The starting design is a 121-residue nanobody modelled against a largely helical surface of a TusA family sulfurtransferase from Pseudomonadota. All structures and binding outcomes described here are computed rather than measured.

Target sequence: MDFFMSDVQTIDARGKRCPMPVLMAKRAINEGALSSSLEIWVTDPSAPEDFETFARLEGHTVSWEQRDQMVAITLRLSSCAFGENP

Starting nanobody: AVQLQASGGGFVQPGGSLRLSCAASGFDVNDHIIGWFRQAPGKEREFVSSIFGLINYINYADSVKGRFTISRDNSKNTVYLQMNSLRAEDTATYYCAKESDGYDEPVYSYWGQGTQVTVSS

The two are predicted to dock like this:
Amino acid sequence: MDFFMSDVQTIDARGKRCPMPVLMAKRAINEGALSSSLEIWVTDPSAPEDFETFARLEGHTVSWEQRDQMVAITLRLSSCAFGENP
Amino acid sequence: AVQLQASGGGFVQPGGSLRLSCAASGFDVNDHIIGWFRQAPGKEREFVSSIFGLINYINYADSVKGRFTISRDNSKNTVYLQMNSLRAEDTATYYCAKESDGYDEPVYSYWGQGTQVTVSS
């Protein structure tokens, strides 16, 4: 029963340099990602700031946590039927 | 249909300035990496500069750093290349291109028609 879809889609962007992690996430969104959240794995130290900029400009919510030798970024997509003004 | 139109080329003396425009249609320039490339006669096409508007990411070839500035105007769906302190070696046809592929680095699949820049005394 999938009355409500809130899966997490994972994108492996470890080893990718700026701007590839954000570009990969944007491609997934544009391709019609069915998940309300993305988890992006990154090793580029600039990536958390890049995703904060991306989320702010696109109206998404972002958080991240350090894991061993990578950062896991969680991007919660805005899926409202109506546009949101900040 | 994806289209890119480079314009703004011309003749200029060394030390002069030109501003190139890349007007896009069929997609939002902010959502993609837009790159400027140039090709002199008998030479391979070379990277000049790129911009990814979603994170304000800007990159320049070493040969143009400090002289060229890339920017965008989202209301016109247009990317600009301000070229200052022009040198004879900047003479080339300049092209703008849109990325659409790539895993380790951007791959540019859509190209505009070029605009000629000539720097000569």
């Amino acid at each position: 029963m999938d009355f409500f879809m809130s899966d997490v889609q994972t994108i492996d962007a470890r080893g990718k340099r700026c701007p590839m992690p954000v570009l990969m996430a944007k491609r997934a969104i544009n391709e019609g990602a069915l998940s309300s959240s993305l988890e992006i794995w990154v090793t580029d130290p600039s990536a958390p700031e890049d995703f904060e900029t991306f989320a702010r400009l696109e109206g998404h919510t972002v958080s991240w946590e350090q894991r061993d030798q990578m950062v896991a970024i969680t991007l919660r997509l805005s899926s409202c039927a109506f546009g949101e003004n900040p | 249909a994806v289209q890119l139109q480079a314009s703004g080329g011309g003749f200029v003396q060394p030390g002069g300035s030109l501003r190139l425009s890349c007007a896009a249609s069929g997609f939002d320039v902010n959502d993609h990496i837009i790159g400027w490339f140039r090709q002199a006669p008998g030479k391979e096409r070379e990277f000049v500069s790129s911009i990814f508007g979603l994170i304000n990411y800007i990159n320049y070839a070493d040969s143009v750093k400090g002289r060229f500035t890339i920017s965008r105007d989202n209301s016109k769906n247009t990317v600009y290349l301000q070229m200052n302190s022009l040198r004879a070696e900047d003479t080339a046809t300049y092209y703008c291109a849109k990325e659409s592929d790539g895993y380790d680095e951007p791959v540019y699949s859509y190209w505009g028609q070029g605009t000629q820049v000539t720097v000569s005394s």

Numbering is sequential along each chain and follows no antibody scheme. The binder's I33 in CDR1 and F52, L54, I55 and Y57 in CDR2 cover a hydrophobic patch around target C18, P19, V22, L23 and F54. In CDR3, Y103 and P106 rest on target M24 and M20. Binder D31, E99 and D104 form salt bridges with target K26, R27 and K16, respectively. Each round edits the best design so far, called the parent sequence.

## Round 1: Positions 33 and 55

Relative to the parent sequence, a variant with I to M at position 33 and I to A at position 55 is predicted to bind worse. The isoleucines both contact target P19, and I55 also reaches target V22, D50 and F54. Alanine plausibly leaves that surface uncovered, but the variant cannot be placed reliably enough to tell.

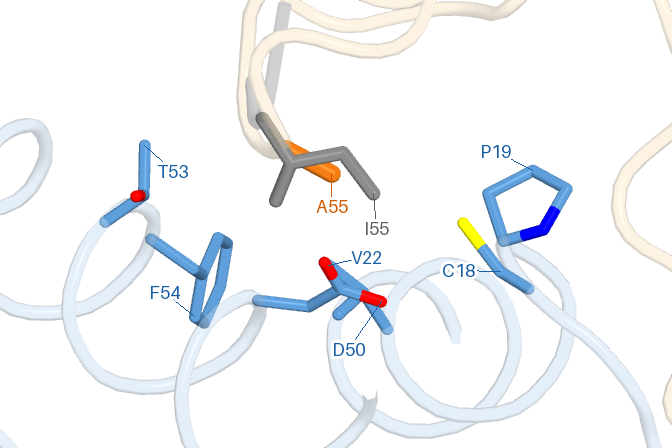
I to A at position 55 near target P19, V22 and F54, with the old side chain gray, the new one orange and target residues blue. Only one of the repeated predictions is pictured each time, with dashes for its possible hydrogen bonds; the text counts only contacts that most of the models share.

## Round 2: Positions 52 and 53

The variant with F to Y at position 52 and G to A at position 53, modelled with the target, is seemingly no different as a binder. Tyrosine preserves the ring's contacts with target P19, V22 and L23, while alanine, like glycine, only grazes target L57. Neither edit is kept.

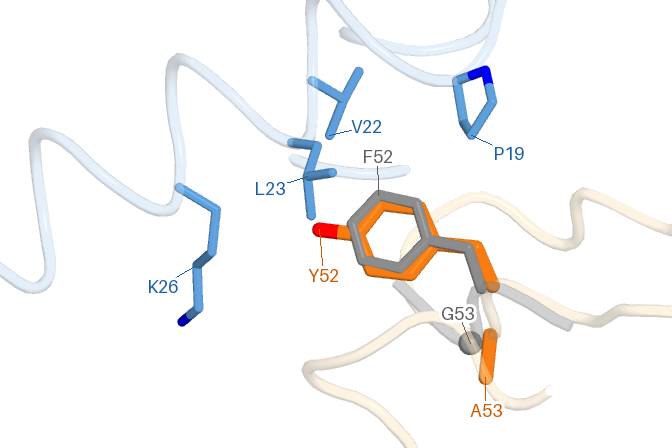
F to Y at position 52 and G to A at position 53, with target P19, V22 and L23.

## Round 3: Positions 54, 55 and 103

The predicted effect of L to Q at position 54, I to L at position 55 and Y to R at position 103 is to leave binding about as it is. Q54 hydrogen-bonds to target K26 and E58, and L55 exchanges target P19 and F54 for T53. R103 approaches the like-charged target R27, which loses its salt bridge to binder E99. Gains and losses may cancel, and the parent sequence stays.

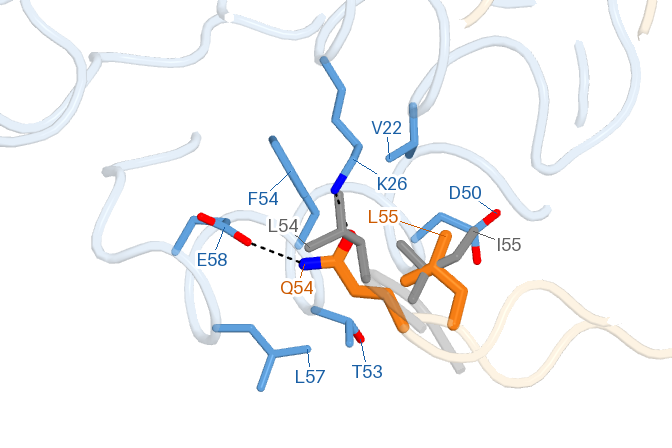
L to Q at position 54 and I to L at position 55, with target V22, K26 and E58.

## Round 4: Positions 52, 54 and 55

The binder bearing F to W at position 52, L to Y at position 54 and I to V at position 55 is expected to stick far worse than the parent sequence. Larger rings may crowd the hydrophobic patch that the original residues cover, though no dependable structure shows this. The edits are dropped.

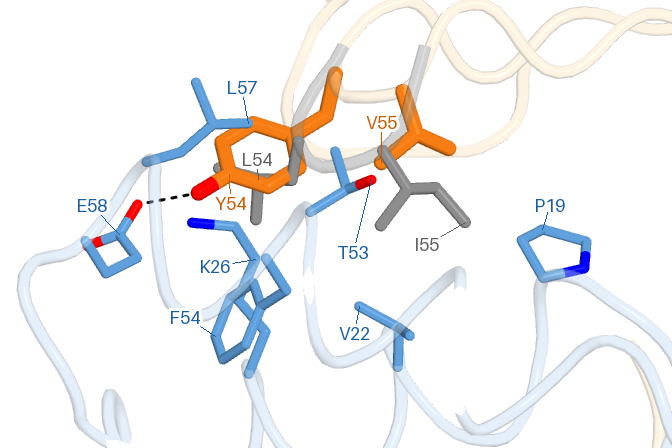
L to Y at position 54 and I to V at position 55, with target V22, K26 and F54.

## Round 5: Positions 52 and 54

Relative to the parent sequence, F to R at position 52 with L to F at position 54 gives far worse predicted binding and is discarded. The variant's placement is uncertain. Arginine would bring a charge against nonpolar target P19, V22 and L23, a likely cost.

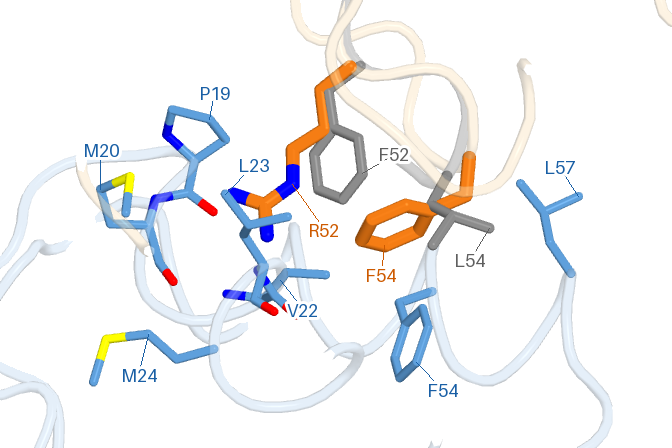
F to R at position 52 and L to F at position 54, laid onto the parent's pose near target P19, L23 and F54.

## Round 6: Positions 55, 102 and 104

Modelled with the target, the variant with I to Y at position 55, G to D at position 102 and D to E at position 104 appears a far weaker binder. Tyrosine may be too bulky for the isoleucine's site, and the longer acid may disturb the salt bridge to target K16. Without a trustworthy structure, both remain conjecture. The parent sequence stands.

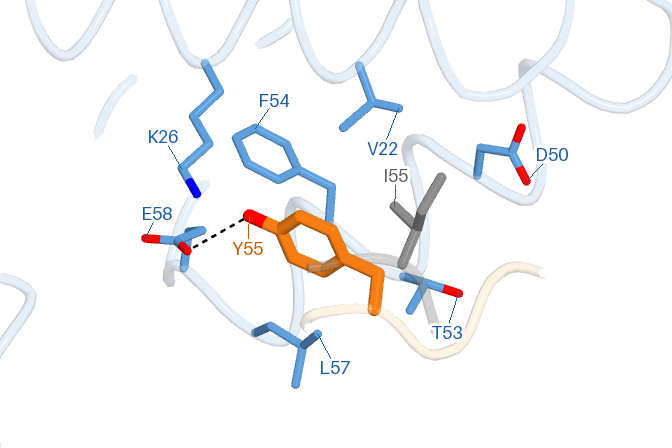
I to Y at position 55, with target V22, D50 and F54.

## Round 7: Positions 31, 102 and 103

The computed effect of D to E at position 31, G to D at position 102 and Y to S at position 103 is to strengthen binding. Binder E31 keeps the salt bridge to target K26. The tyrosine's packing is lost, but S103 takes over from position 102 in making a backbone hydrogen bond to target R27, and binder E105 gains a salt bridge to target K16. A more acidic loop may suit this basic surface. All three edits enter the parent sequence.

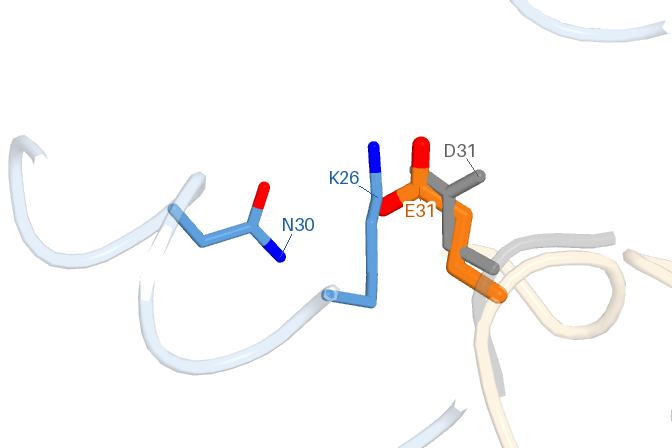
D to E at position 31, with target K26 and N30.

## Round 8: Positions 54, 56 and 57

The binder bearing L to M at position 54, N to I at position 56 and Y to L at position 57 is predicted to hold the target less well than the parent sequence. I56 settles against target T53 and L57, which asparagine only brushed, and the other two positions keep their partners. The contacts do not explain the decline, and nothing is retained.

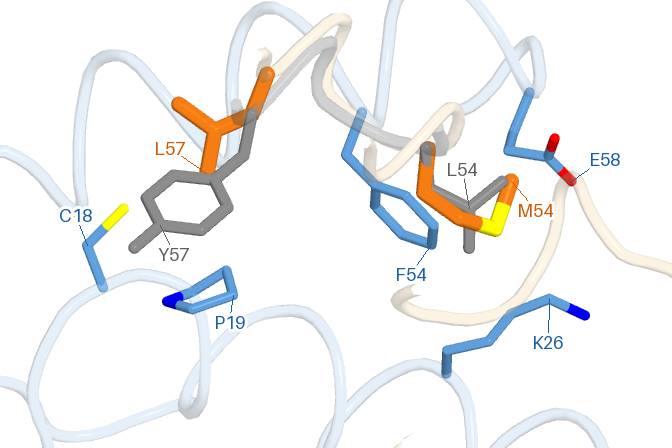
L to M at position 54 and Y to L at position 57, with target C18, P19 and F54.

## Round 9: Positions 31 and 106

Relative to the parent sequence, a design with E to D at position 31 and P to L at position 106 is expected to bind better. The restored D31 touches target K26 without the salt bridge, and L106, like proline, lies against target M20. Leucine may fit the methionine better or free the loop's backbone, although its effect is not isolated. Both edits are carried forward.

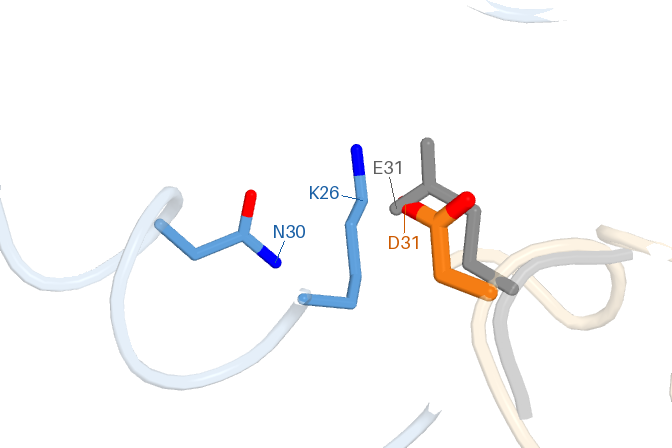
E to D at position 31, with target K26 and N30.

## Round 10: Positions 52, 101 and 104

The variant with F to L at position 52, D to Q at position 101 and D to Y at position 104 is, as modelled, a far weaker binder and is set aside. L52 keeps target P19 but loses V22 and L23. Q101 and Y104 gain backbone hydrogen bonds to target R27 and K16, which apparently cannot offset the lost packing and the removal of two acids.

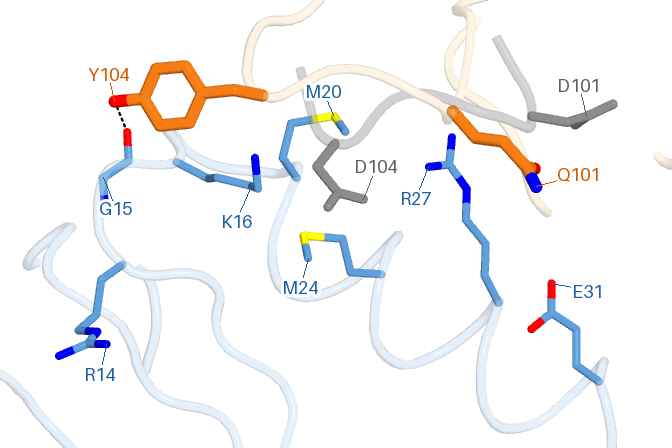
D to Q at position 101 and D to Y at position 104, with target K16, M24 and R27.

## Round 11: Positions 29 and 58

Together, V to I at position 29 and I to R at position 58 are predicted to strengthen binding. Neither position touches the target consistently before or after, so contacts offer no explanation. An indirect effect on loop shape is possible. Both edits join the parent sequence.

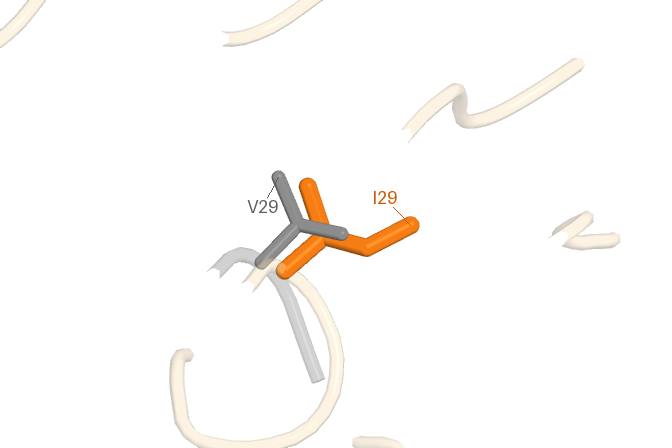
V to I at position 29, with no target residue near enough to draw.

## Round 12: Positions 55 and 106

The binder bearing I to M at position 55 and L to I at position 106 is computed to stick far worse than the parent sequence, which is retained. M55 loses target P19, and although I106 still meets target M20, binder D104 loses the salt bridge it now makes to target R27. Since round 3 tolerates losing that proline contact, the CDR3 disturbance may matter more.

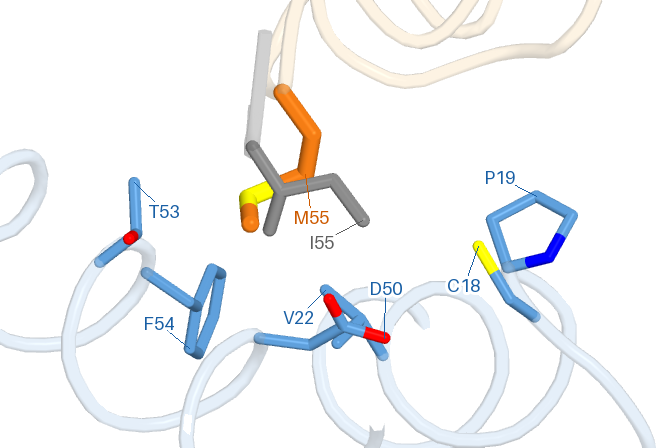
I to M at position 55, with target P19, V22 and F54.

## Round 13: Positions 31 and 101

Relative to the parent sequence, D to Y at position 31 with D to W at position 101 gives worse predicted binding. Where aspartate only skimmed target R27, W101 spreads over target L23, K26, R27 and N30. However, binder I33 loses target L23, and binder S100 loses its backbone hydrogen bond to target R27. The added bulk seems to displace existing interactions, and neither edit is kept.

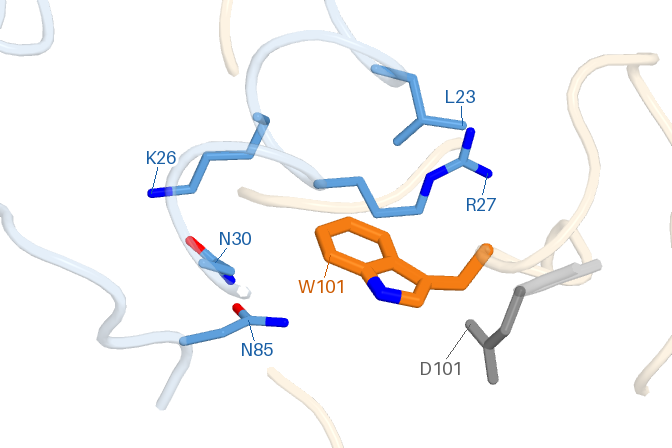
D to W at position 101, with target L23, K26, R27 and N30.

## Round 14: Positions 54 and 57

The modelled variant with L to D at position 54 and Y to E at position 57 is seemingly a far weaker binder. D54 gains a salt bridge to target K26 but lies near target E58, while E57 loses target C18 and approaches target D50. Repulsion between acids probably outweighs the new pairing. The parent sequence is unchanged.

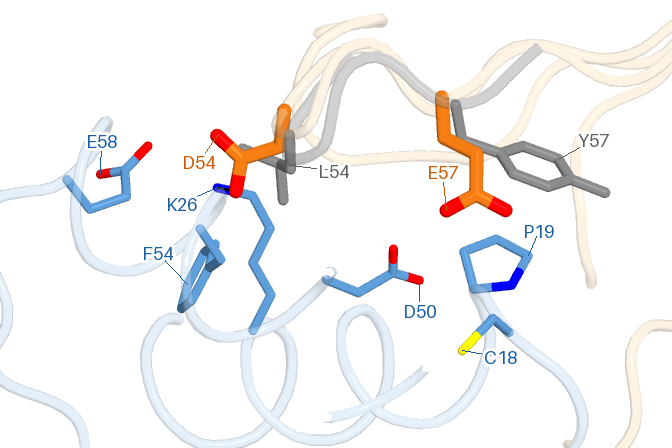
L to D at position 54 and Y to E at position 57, with target K26, D50 and E58.

## Round 15: Positions 53, 101 and 103

The expected effect of G to N at position 53, D to E at position 101 and S to A at position 103 is to weaken binding. N53 remains marginal, while E101 gains and A103 keeps a backbone hydrogen bond to target R27. The cost may lie with binder D104, which trades target M24 and the R27 salt bridge for a backbone hydrogen bond to target K16. The edits are dropped.

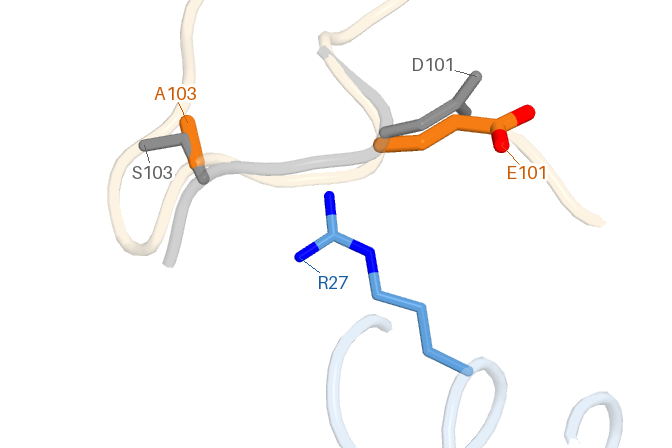
D to E at position 101 and S to A at position 103, with target R27.

## Round 16: Positions 54 and 101

The binder bearing L to D at position 54 and D to Y at position 101 is predicted to stick far worse than the parent sequence and is discarded. Y101 gains hydrogen bonds to target R27 and N30, but D54 again pairs with target K26 close to target E58. This second large decline suggests that aspartate suits the leucine's site poorly, though it is never tested alone.

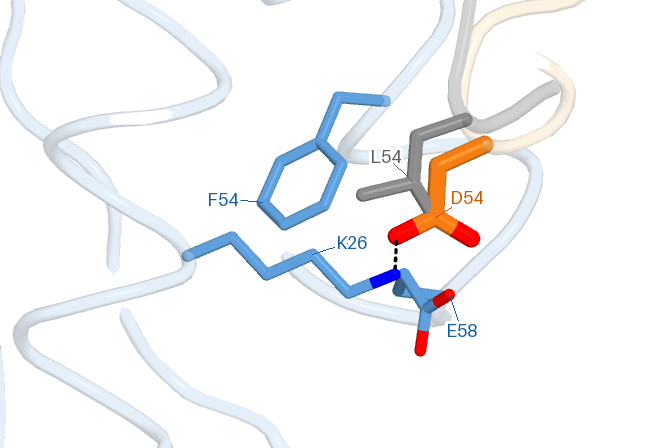
L to D at position 54, with target K26, F54 and E58.

## Round 17: Positions 58 and 106

Relative to the parent sequence, a design with R to I at position 58 and L to P at position 106 is expected to bind far worse. Position 58 still lacks a steady contact and proline still meets target M20, yet binder I55 loses target P19 and binder D104 loses its bridge to target R27. R58, L106 or both may help position the loops, and both stay.

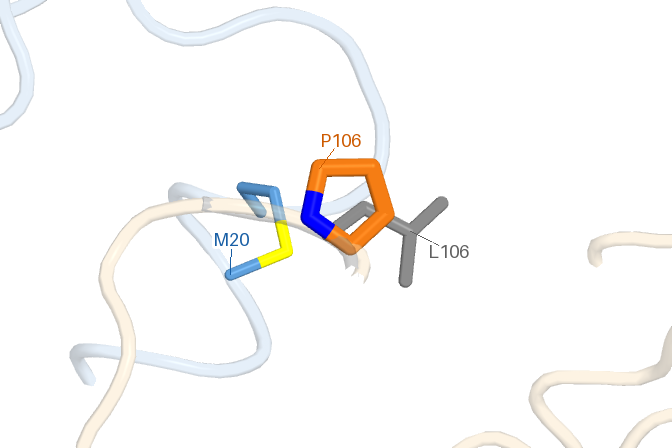
L to P at position 106, with target M20.

## Round 18: Positions 100 and 106

Modelled in complex, the variant with S to E at position 100 and L to F at position 106 appears a far weaker binder. E100 keeps the backbone hydrogen bond to target R27, but F106 leaves target M20, and binder D104 and E105 lose their salt bridges. This suggests a shifted CDR3, and the variant is not adopted.

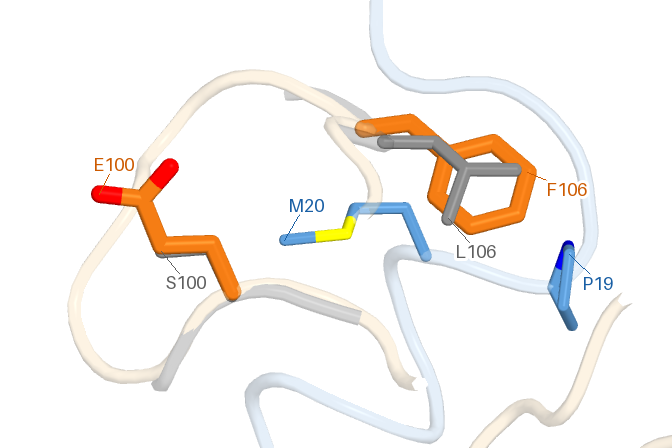
S to E at position 100 and L to F at position 106, with target P19 and M20.

## Round 19: Positions 53 and 106

The predicted effect of G to Y at position 53 and L to F at position 106 is to weaken binding. Y53 hardly engages the target. F106 here reaches target P19 as well as M20, but binder Y57 loses target P19 and binder I55 loses target F54. Either new ring may unsettle CDR2, and the parent sequence stands.

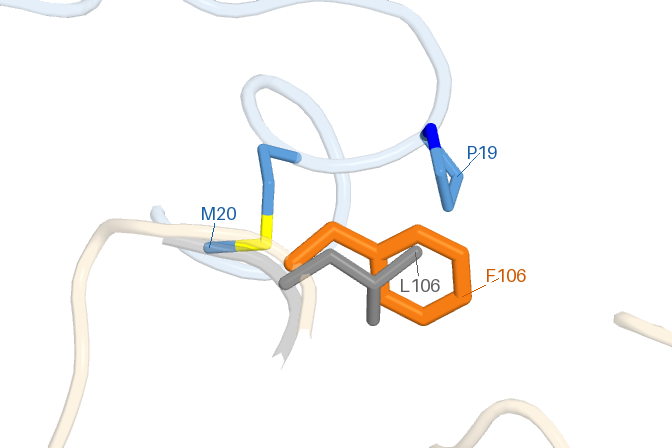
L to F at position 106, with target P19 and M20.

## The resulting design

The best design is that of round 11, predicted to bind far better than the start, with a confidently modelled interface. It carries V to I at position 29, I to R at position 58, G to D at position 102, Y to S at position 103 and P to L at position 106.

Final sequence: AVQLQASGGGFVQPGGSLRLSCAASGFDINDHIIGWFRQAPGKEREFVSSIFGLINYRNYADSVKGRFTISRDNSKNTVYLQMNSLRAEDTATYYCAKESDDSDELVYSYWGQGTQVTVSS

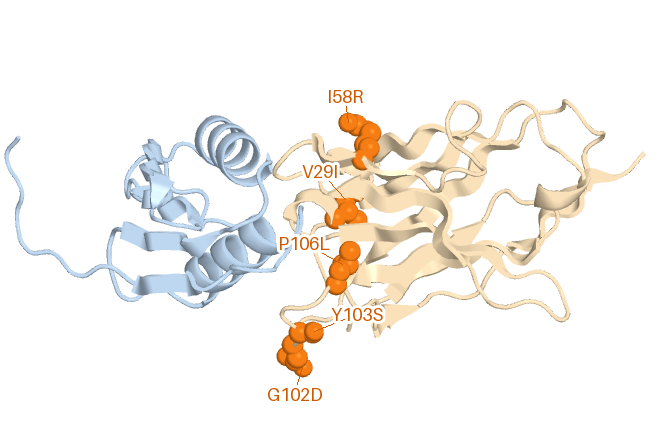
The final complex, with the target pale blue, the binder pale orange and side chains that differ from the start as orange spheres.

Because every round combines edits, preferences at single positions are inferences. The predictions favor a hydrophobic centre over target P19, V22, L23 and F54, built from binder I33, an aromatic F or Y at 52, L54, I55 and Y57. Glutamine at 54 and leucine at 55 are tolerated in one combination. In CDR3, they favor leucine at 106 against target M20, backbone hydrogen bonds from S100 and S103 to target R27, and acids at 104 and 105 paired with target R27 and K16. Binder D31 rests on target K26, and I29 and R58 are favored as a pair despite lacking steady contacts.

The predictions disfavor leucine, arginine or tryptophan at 52, acids at 54 and 57 beside target E58 and D50, large changes in size at 55, and replacement of L106. Above all, they weigh against added contacts that come at the expense of the existing hydrophobic packing or the CDR3 salt bridges.